User: Which surface does this minibinder cover on its target, endoribonuclease YbeY from Desulfomonile tiedjei?

Target: MEILINNRQKRIEIDLQELQKKTERILEDLGCNADTVVSIAVVDNPEMAELNFQYRGKEGPTNVLSFSQREGEIQSAHPHLLGDIVISADRAADDAQALNYTNDEMVLYLLIHGILHLVGYEHQEPSQAFTMEQMVEEIFRKFYPSLPE

Starting binder: QFNFFESFLLFKDKDSFLQVLKRQIVDIERQDRGEPDAFSYEYTDEEKYLFFKFALEGLEKFGVDPNSKIAKKVREKIERYKQ

The predicted pose of the binder on its target:
Amino acid sequence: MEILINNRQKRIEIDLQELQKKTERILEDLGCNADTVVSIAVVDNPEMAELNFQYRGKEGPTNVLSFSQREGEIQSAHPHLLGDIVISADRAADDAQALNYTNDEMVLYLLIHGILHLVGYEHQEPSQAFTMEQMVEEIFRKFYPSLPE
Amino acid sequence: QFNFFESFLLFKDKDSFLQVLKRQIVDIERQDRGEPDAFSYEYTDEEKYLFFKFALEGLEKFGVDPNSKIAKKVREKIERYKQ
């Protein structure tokens, strides 16, 4: 597997080597083949807002975007690219504080959401949204297990 | 008729239940401000009401203090989305 990470922000420190290892583990556990390529960009809110407007027509930033390589017959420069994930570091930091997560934990949470969307997991109905949150929690707990009360 | 939010009561451990609940509260509050995140399901007010009704039952199931911050927040949300 090839995990391409581009850190384009200074709001938070990110352990890129650990992020790469976790991404590989998640993709393997989801059954992605060994020649899978994923691109991850970590950006600030101004850049995220630009992408969110360009691709979704929405004003302002969001927490994570993903862009699948789904247009099947278009030859790409990277033939095994599963897709691109873009994470806002500013939103990750704000959400981490609101939910009492570390920045690394919140980045992983957003990454899992992005990966599930890239592999075709949908959330257009209440049952799909609920199932997706259960999968996200299950994957997240492999890296950050629950603590005993 | 089966309500998919009843599946919220199927969590096997308290910590996972609380983590999912807290994340969903943040998401719903963003939706109420007109700022939903890209992958968020946009609930109707009726769906929000049912979500929090079952969240309250889940809090009871796991023995969460009814005077806790999270239990008070859930009851507040129930009243907000009632009708």

Model: It covers a mostly helical face. The binder's first helix lies against target Phe130, its second runs from target Glu137 past Leu99 to Arg91, and the following loop reaches target Val64, His113 and His117. All structures and outcomes here are computed, so they are plausible predictions that no measurement has confirmed.

User: What does K22Q do in the first step?

Model: Predicted affinity stays about the same. Binder Lys22, in the second helix, only grazes target Leu99, as does glutamine, so the charge seems to matter little. A few loop contacts fade elsewhere, and the starting sequence remains the working design.

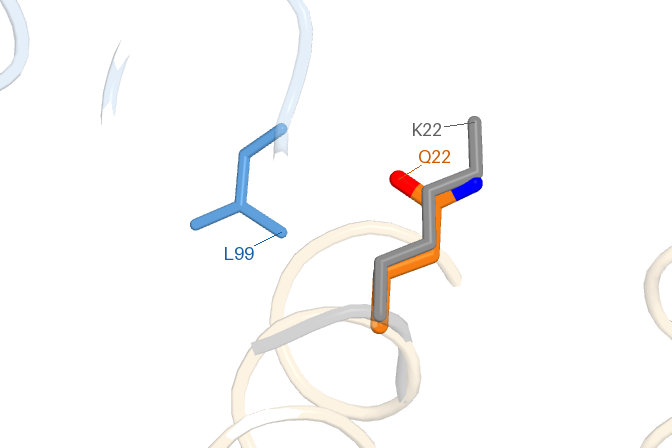
K22Q beside target Leu99, with the old side chain gray, the new one orange and target residues blue. Here and below, any dashes link polar atoms that lie close in one sampled model; the text follows the consensus of the predictions, so the two can differ.

User: What about F39D?

Model: The modelled interaction is essentially unchanged, and the mutation is not kept. Binder Phe39, in the loop, packs against target Val64, Leu65, Ser66, His113, His117 and His123, and its backbone hydrogen-bonds to His123. The small, charged aspartate merely brushes Val64, His117 and His123. The contacts don't explain why losing so much packing costs so little.

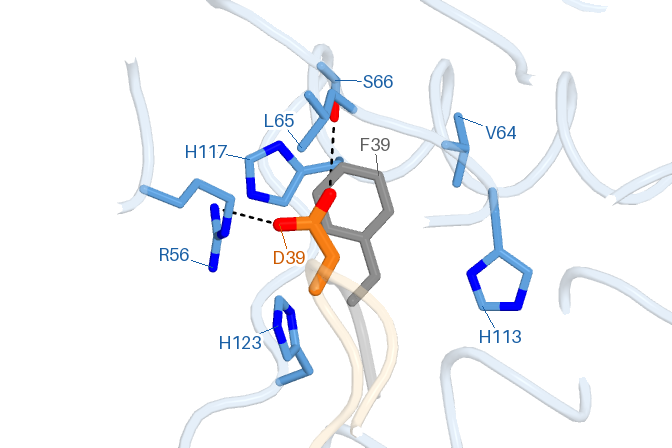
F39D among target Val64, Leu65, Ser66, His113, His117 and His123.

User: And R30F?

Model: Predicted affinity falls, so Arg30 stays. This second-helix arginine forms a salt bridge with target Asp95 and rests against target Arg91 despite their like charges. Phenylalanine cannot make that bridge, which may be the problem, but the variant's placement is too uncertain to tell.

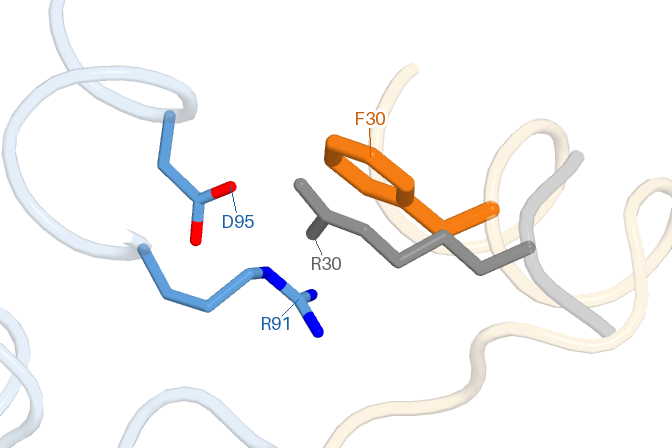
R30F near target Arg91 and Asp95.

User: How does K14R fare?

Model: It is predicted to bind about as well, and the working design stands. At binder position 14, early in the second helix, neither lysine nor arginine keeps a steady contact with the target, and the charge is conserved.

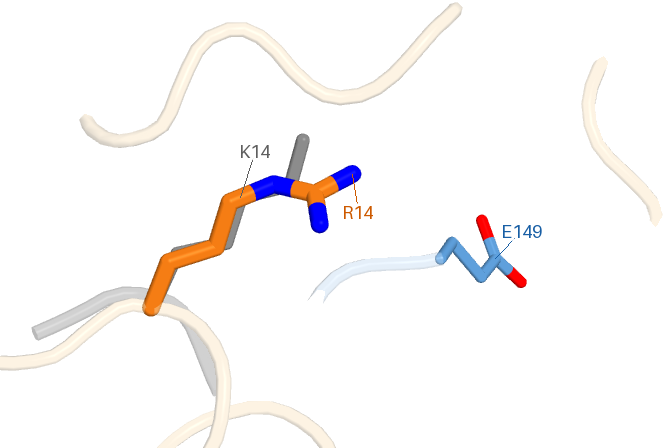
K14R with target Glu149.

User: What happens with D37G and F39W together?

Model: The modelled interaction gets weaker, and both are dropped. Binder Asp37, in the loop, hydrogen-bonds to target Thr62 and Asn63 and forms a salt bridge with Arg91. Glycine has no side chain and hardly reaches Thr62 and Asn63. The bulkier Trp39 keeps the backbone bond to target His123 but packs only against Val64. Either loss could be responsible.

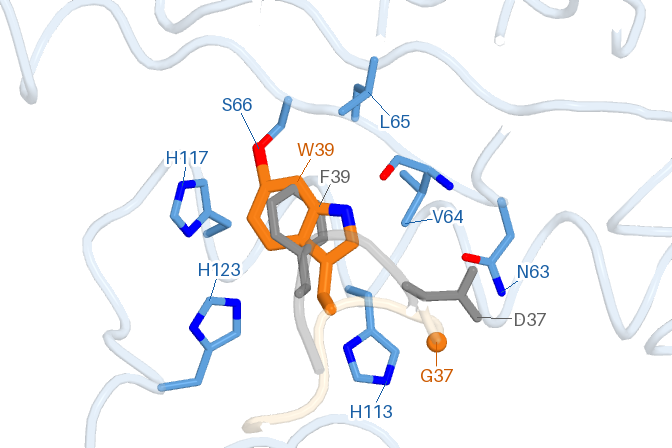
D37G and F39W near target Asn63, Val64, His113, His117 and His123.

User: What does S40P do?

Model: Predicted affinity decreases, so Ser40 remains. This binder loop residue only skims target His123, and the proline variant has no reliable pose. Proline restricts the backbone and removes its amide hydrogen, so it may distort the loop, though that is an inference.

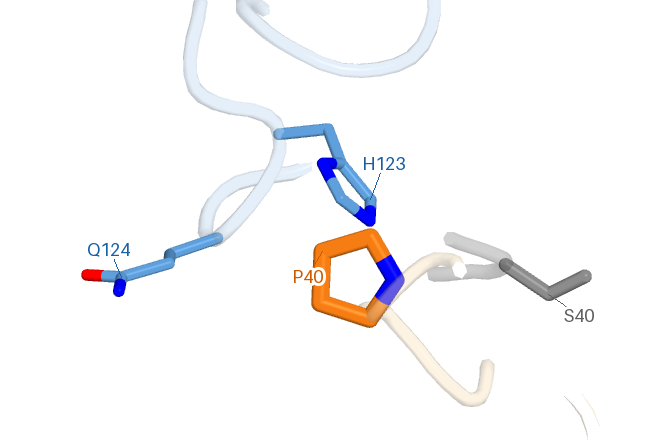
S40P, laid onto the earlier design's pose, near target His123 and Gln124.

User: And Q24E?

Model: There is no real change in predicted affinity, and it is not adopted. Binder Gln24, in the second helix, lightly touches target Glu133. Glutamate puts a like charge near that residue, apparently at little cost.

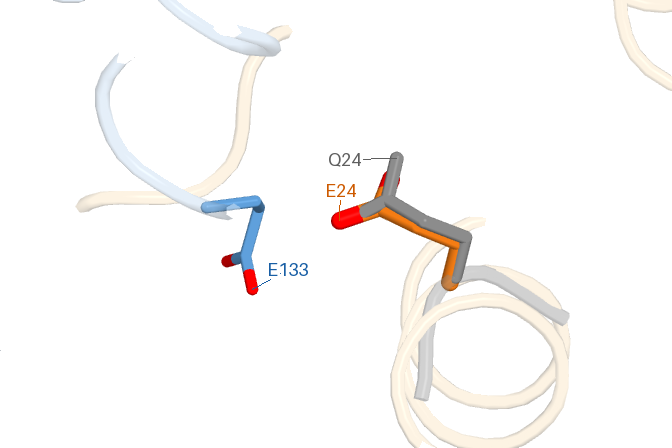
Q24E beside target Glu133.

User: How about V20K with F39Y?

Model: That variant is predicted to bind worse and is set aside. Binder Val20, in the second helix, packs against target Glu137, while Phe39 sits by target Val64 and the histidines. Lysine adds length and charge, and tyrosine adds a hydroxyl. Neither can be placed with confidence, and their effects cannot be separated.

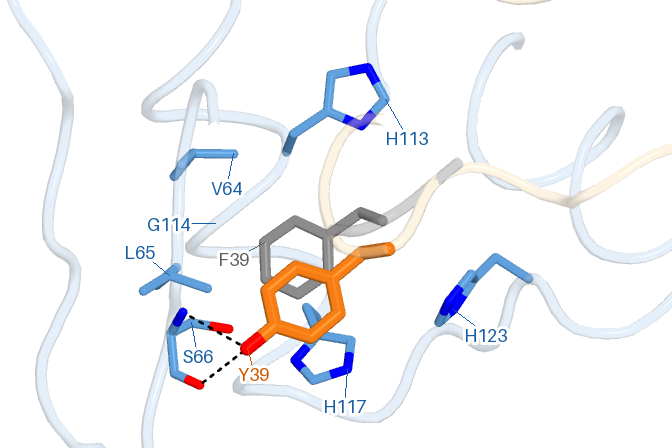
F39Y among target Val64, Ser66, His113, His117 and His123.

User: What comes of D15E with V26I?

Model: Predicted affinity holds level, so neither is kept. Both sit in the binder's second helix. Asp15 just brushes target Arg141 and Leu147, whereas the longer glutamate packs against Arg141 and Ser146 and forms a salt bridge with Arg141. Ile26 rests on target Leu99, as valine does. The new bridge brings no evident net gain.

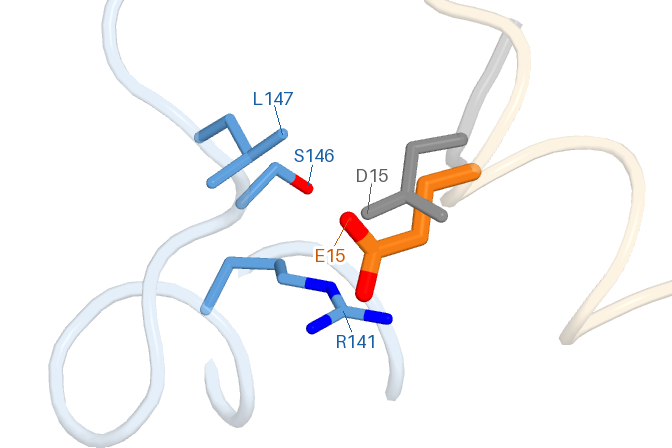
D15E near target Arg141, Ser146 and Leu147.

User: What does V20E do by itself?

Model: Predicted affinity is lower, and Val20 stays. Binder valine lies against target Glu137, so glutamate would bring a negative charge to an acidic patch that also includes Glu133. Repulsion is plausible, but the pose is uncertain, and losing valine's compact shape could matter too.

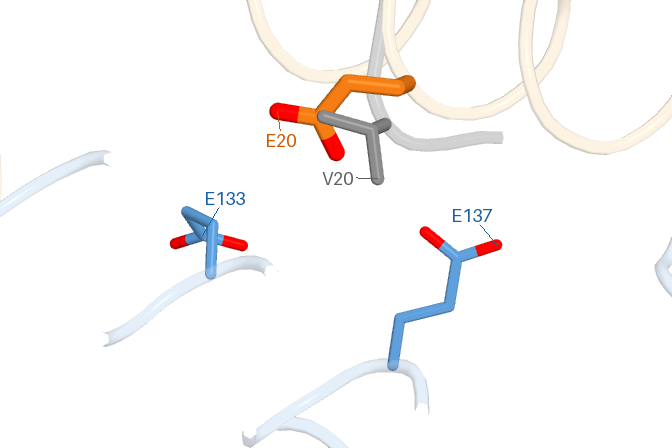
V20E near target Glu133 and Glu137.

User: And F11L with Q19N?

Model: Predicted affinity rises, and this becomes the working design. Binder Phe11, in the loop between the first two helices, packs against target Phe130 and Gln134, while the smaller leucine only grazes Gln134. Binder Gln19 hydrogen-bonds to target Tyr101, while the shorter asparagine bonds to and packs against Glu137 instead. Elsewhere, binder Val20 gains target Glu133 and Phe39 loses His123. The switch to Glu137 may help, but neither mutation is tested alone.

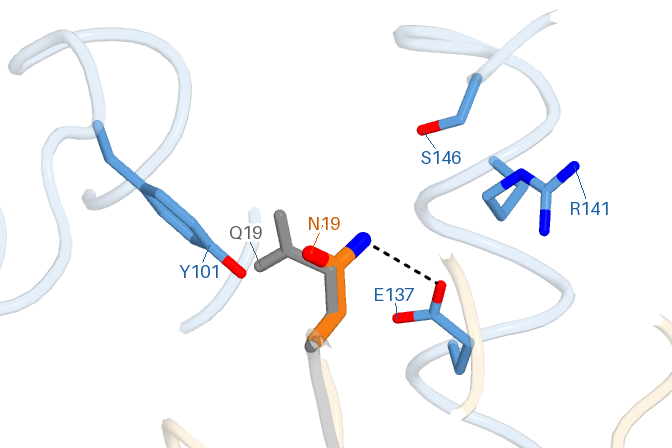
Q19N with target Tyr101, Glu137, Arg141 and Ser146.

User: What about D15N with F39M?

Model: The modelled interaction gets stronger, and both are carried forward. Binder Asp15 now only skims target Ser146, and the neutral asparagine lightly touches Glu137 and Arg141. Met39 keeps phenylalanine's packing against target Val64, His113 and His117, gives up Leu65 and Ser66, and adds Gly114. A flexible chain may fit better there, or shedding a charge near Glu137 may help; the pair shares the credit. Binder Arg30 loses its bridge to target Asp95.

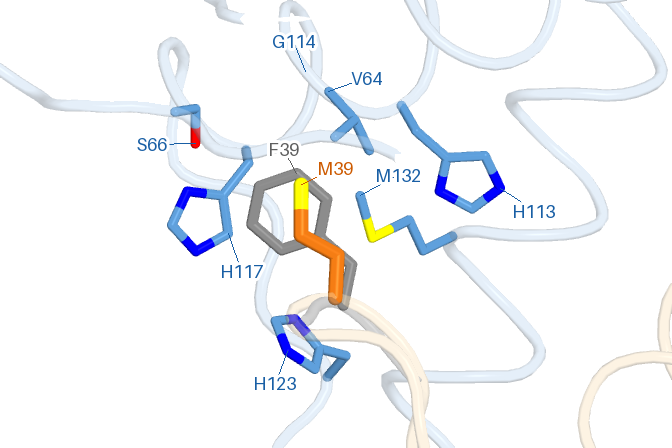
F39M among target Val64, Ser66, His113, Gly114 and His117.

User: How does F4T fare?

Model: Predicted affinity barely moves, and the working design keeps Phe4. In the binder's first helix, both phenylalanine and threonine pack against target Pro126 and Ser127, suggesting that a ring is unnecessary. Binder Arg30 regains its bridge to target Asp95 without evident benefit.

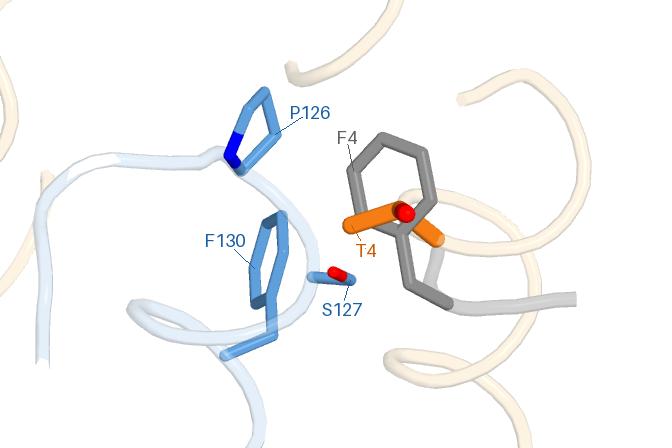
F4T near target Pro126, Ser127 and Phe130.

User: And V26F?

Model: Predicted affinity increases, so Phe26 joins the working design. Binder Val26 reaches only target Leu99, while the ring spreads across Asp95, Ala98 and Leu99. It probably covers helix surface that valine and isoleucine are too short to reach. Other contacts shift too: binder Ser7 trades target Phe130 for a hydrogen bond to Gln134, and binder Phe5 picks up Phe130.

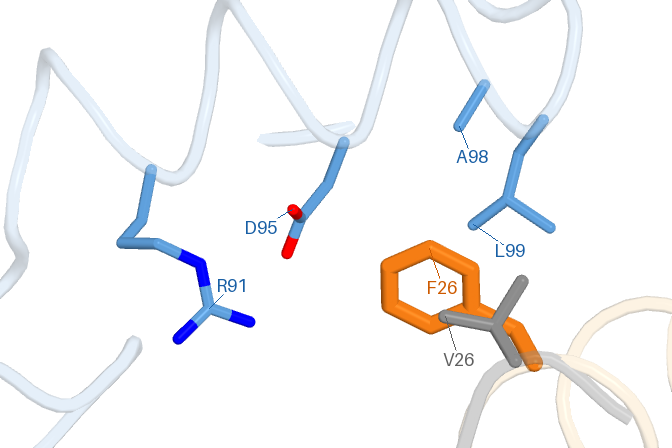
V26F against target Arg91, Asp95, Ala98 and Leu99.

User: What happens with S7Y and V20A?

Model: The modelled interaction gets weaker, and neither is kept. In the binder's first helix, Tyr7 exchanges serine's hydrogen bond to target Gln134 for packing against Phe130, while binder Phe5 and Phe8 lose their contact with Phe130. Ala20 loses valine's packing against target Glu137 and makes no steady contact. Crowding by tyrosine, a gap left by alanine, or both could explain it.

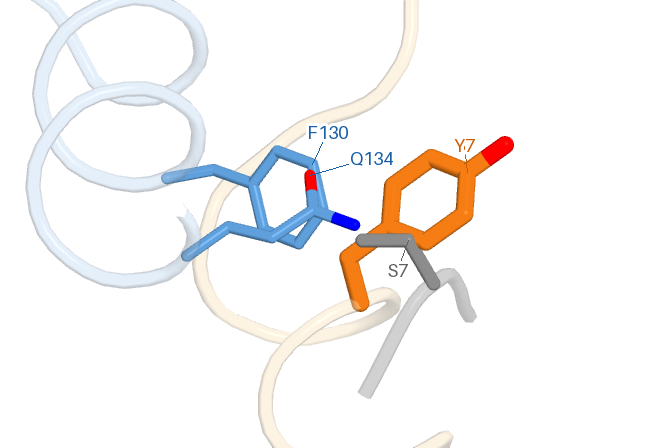
S7Y near target Phe130 and Gln134.

User: What does F54G do?

Model: Predicted affinity is higher, and the mutation is kept. Binder position 54 lies in the third helix, where neither phenylalanine nor glycine steadily touches the target. Elsewhere, binder Ser7 and Leu11 gain packing against target Phe130, and Leu11 against Gln134, while Phe4, Phe5 and Ser7 give up other contacts. The effect may be indirect; the contacts offer no clear explanation.

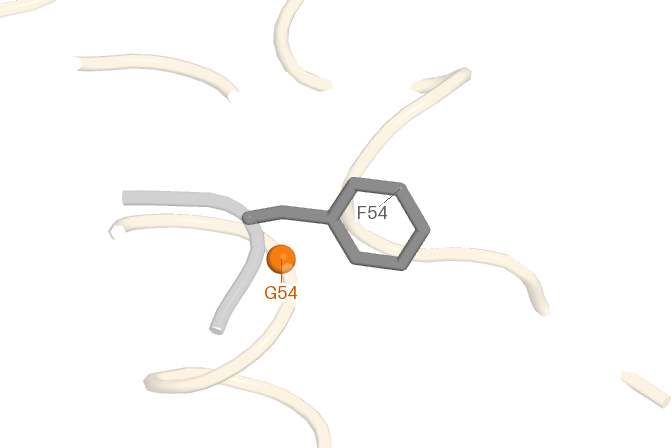
F54G, with no target residue close enough to be drawn.

User: Which design is best overall?

Model: The working design carrying F11L, D15N, Q19N, V26F, F39M and F54G. It is predicted to bind far better than the start, and its interface is modelled with confidence.

Final binder: QFNFFESFLLLKDKNSFLNVLKRQIFDIERQDRGEPDAMSYEYTDEEKYLFFKGALEGLEKFGVDPNSKIAKKVREKIERYKQ

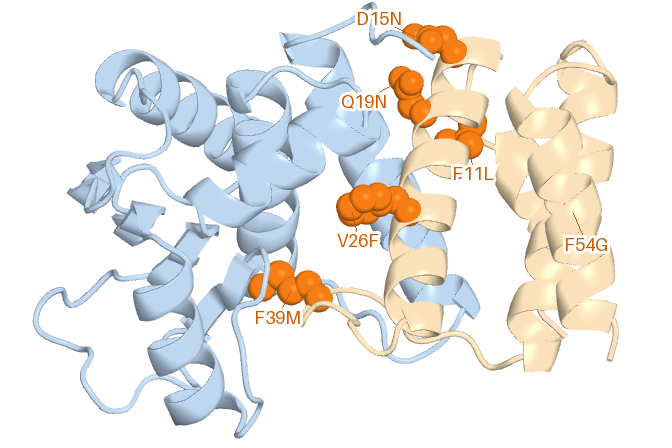
The whole final complex, with the target pale blue, the binder pale orange and side chains that differ from the start as orange spheres.

User: So what does this target want from a binder?

Model: The predictions favor an aromatic side chain at binder position 26, over target Asp95, Ala98 and Leu99. Around target Glu137, they favor hydrogen-bonding Ser16 and Asn19, a compact hydrophobic Val20, and Arg23, which bridges target Glu133 and Glu137. Binder Ser7, Phe8 and Leu11 cover target Phe130. In the loop, Asp37 supplies polar bonds to target Thr62, Asn63 and Arg91, and flexible Met39 nestles by target Val64, His113 and His117. Leu11, Asn15, Asn19 and Met39 are favored only as members of pairs, and Gly54 for unclear reasons.

The predictions disfavor glutamate at binder position 20, phenylalanine at 30 and proline at 40, although those poses are uncertain. Lysine or alanine at 20, tyrosine at 7, glycine at 37, and tryptophan or tyrosine at 39 also merit caution, but appear only in paired mutations. Binder positions 4, 14, 22 and 24 tolerate the substitutions tried.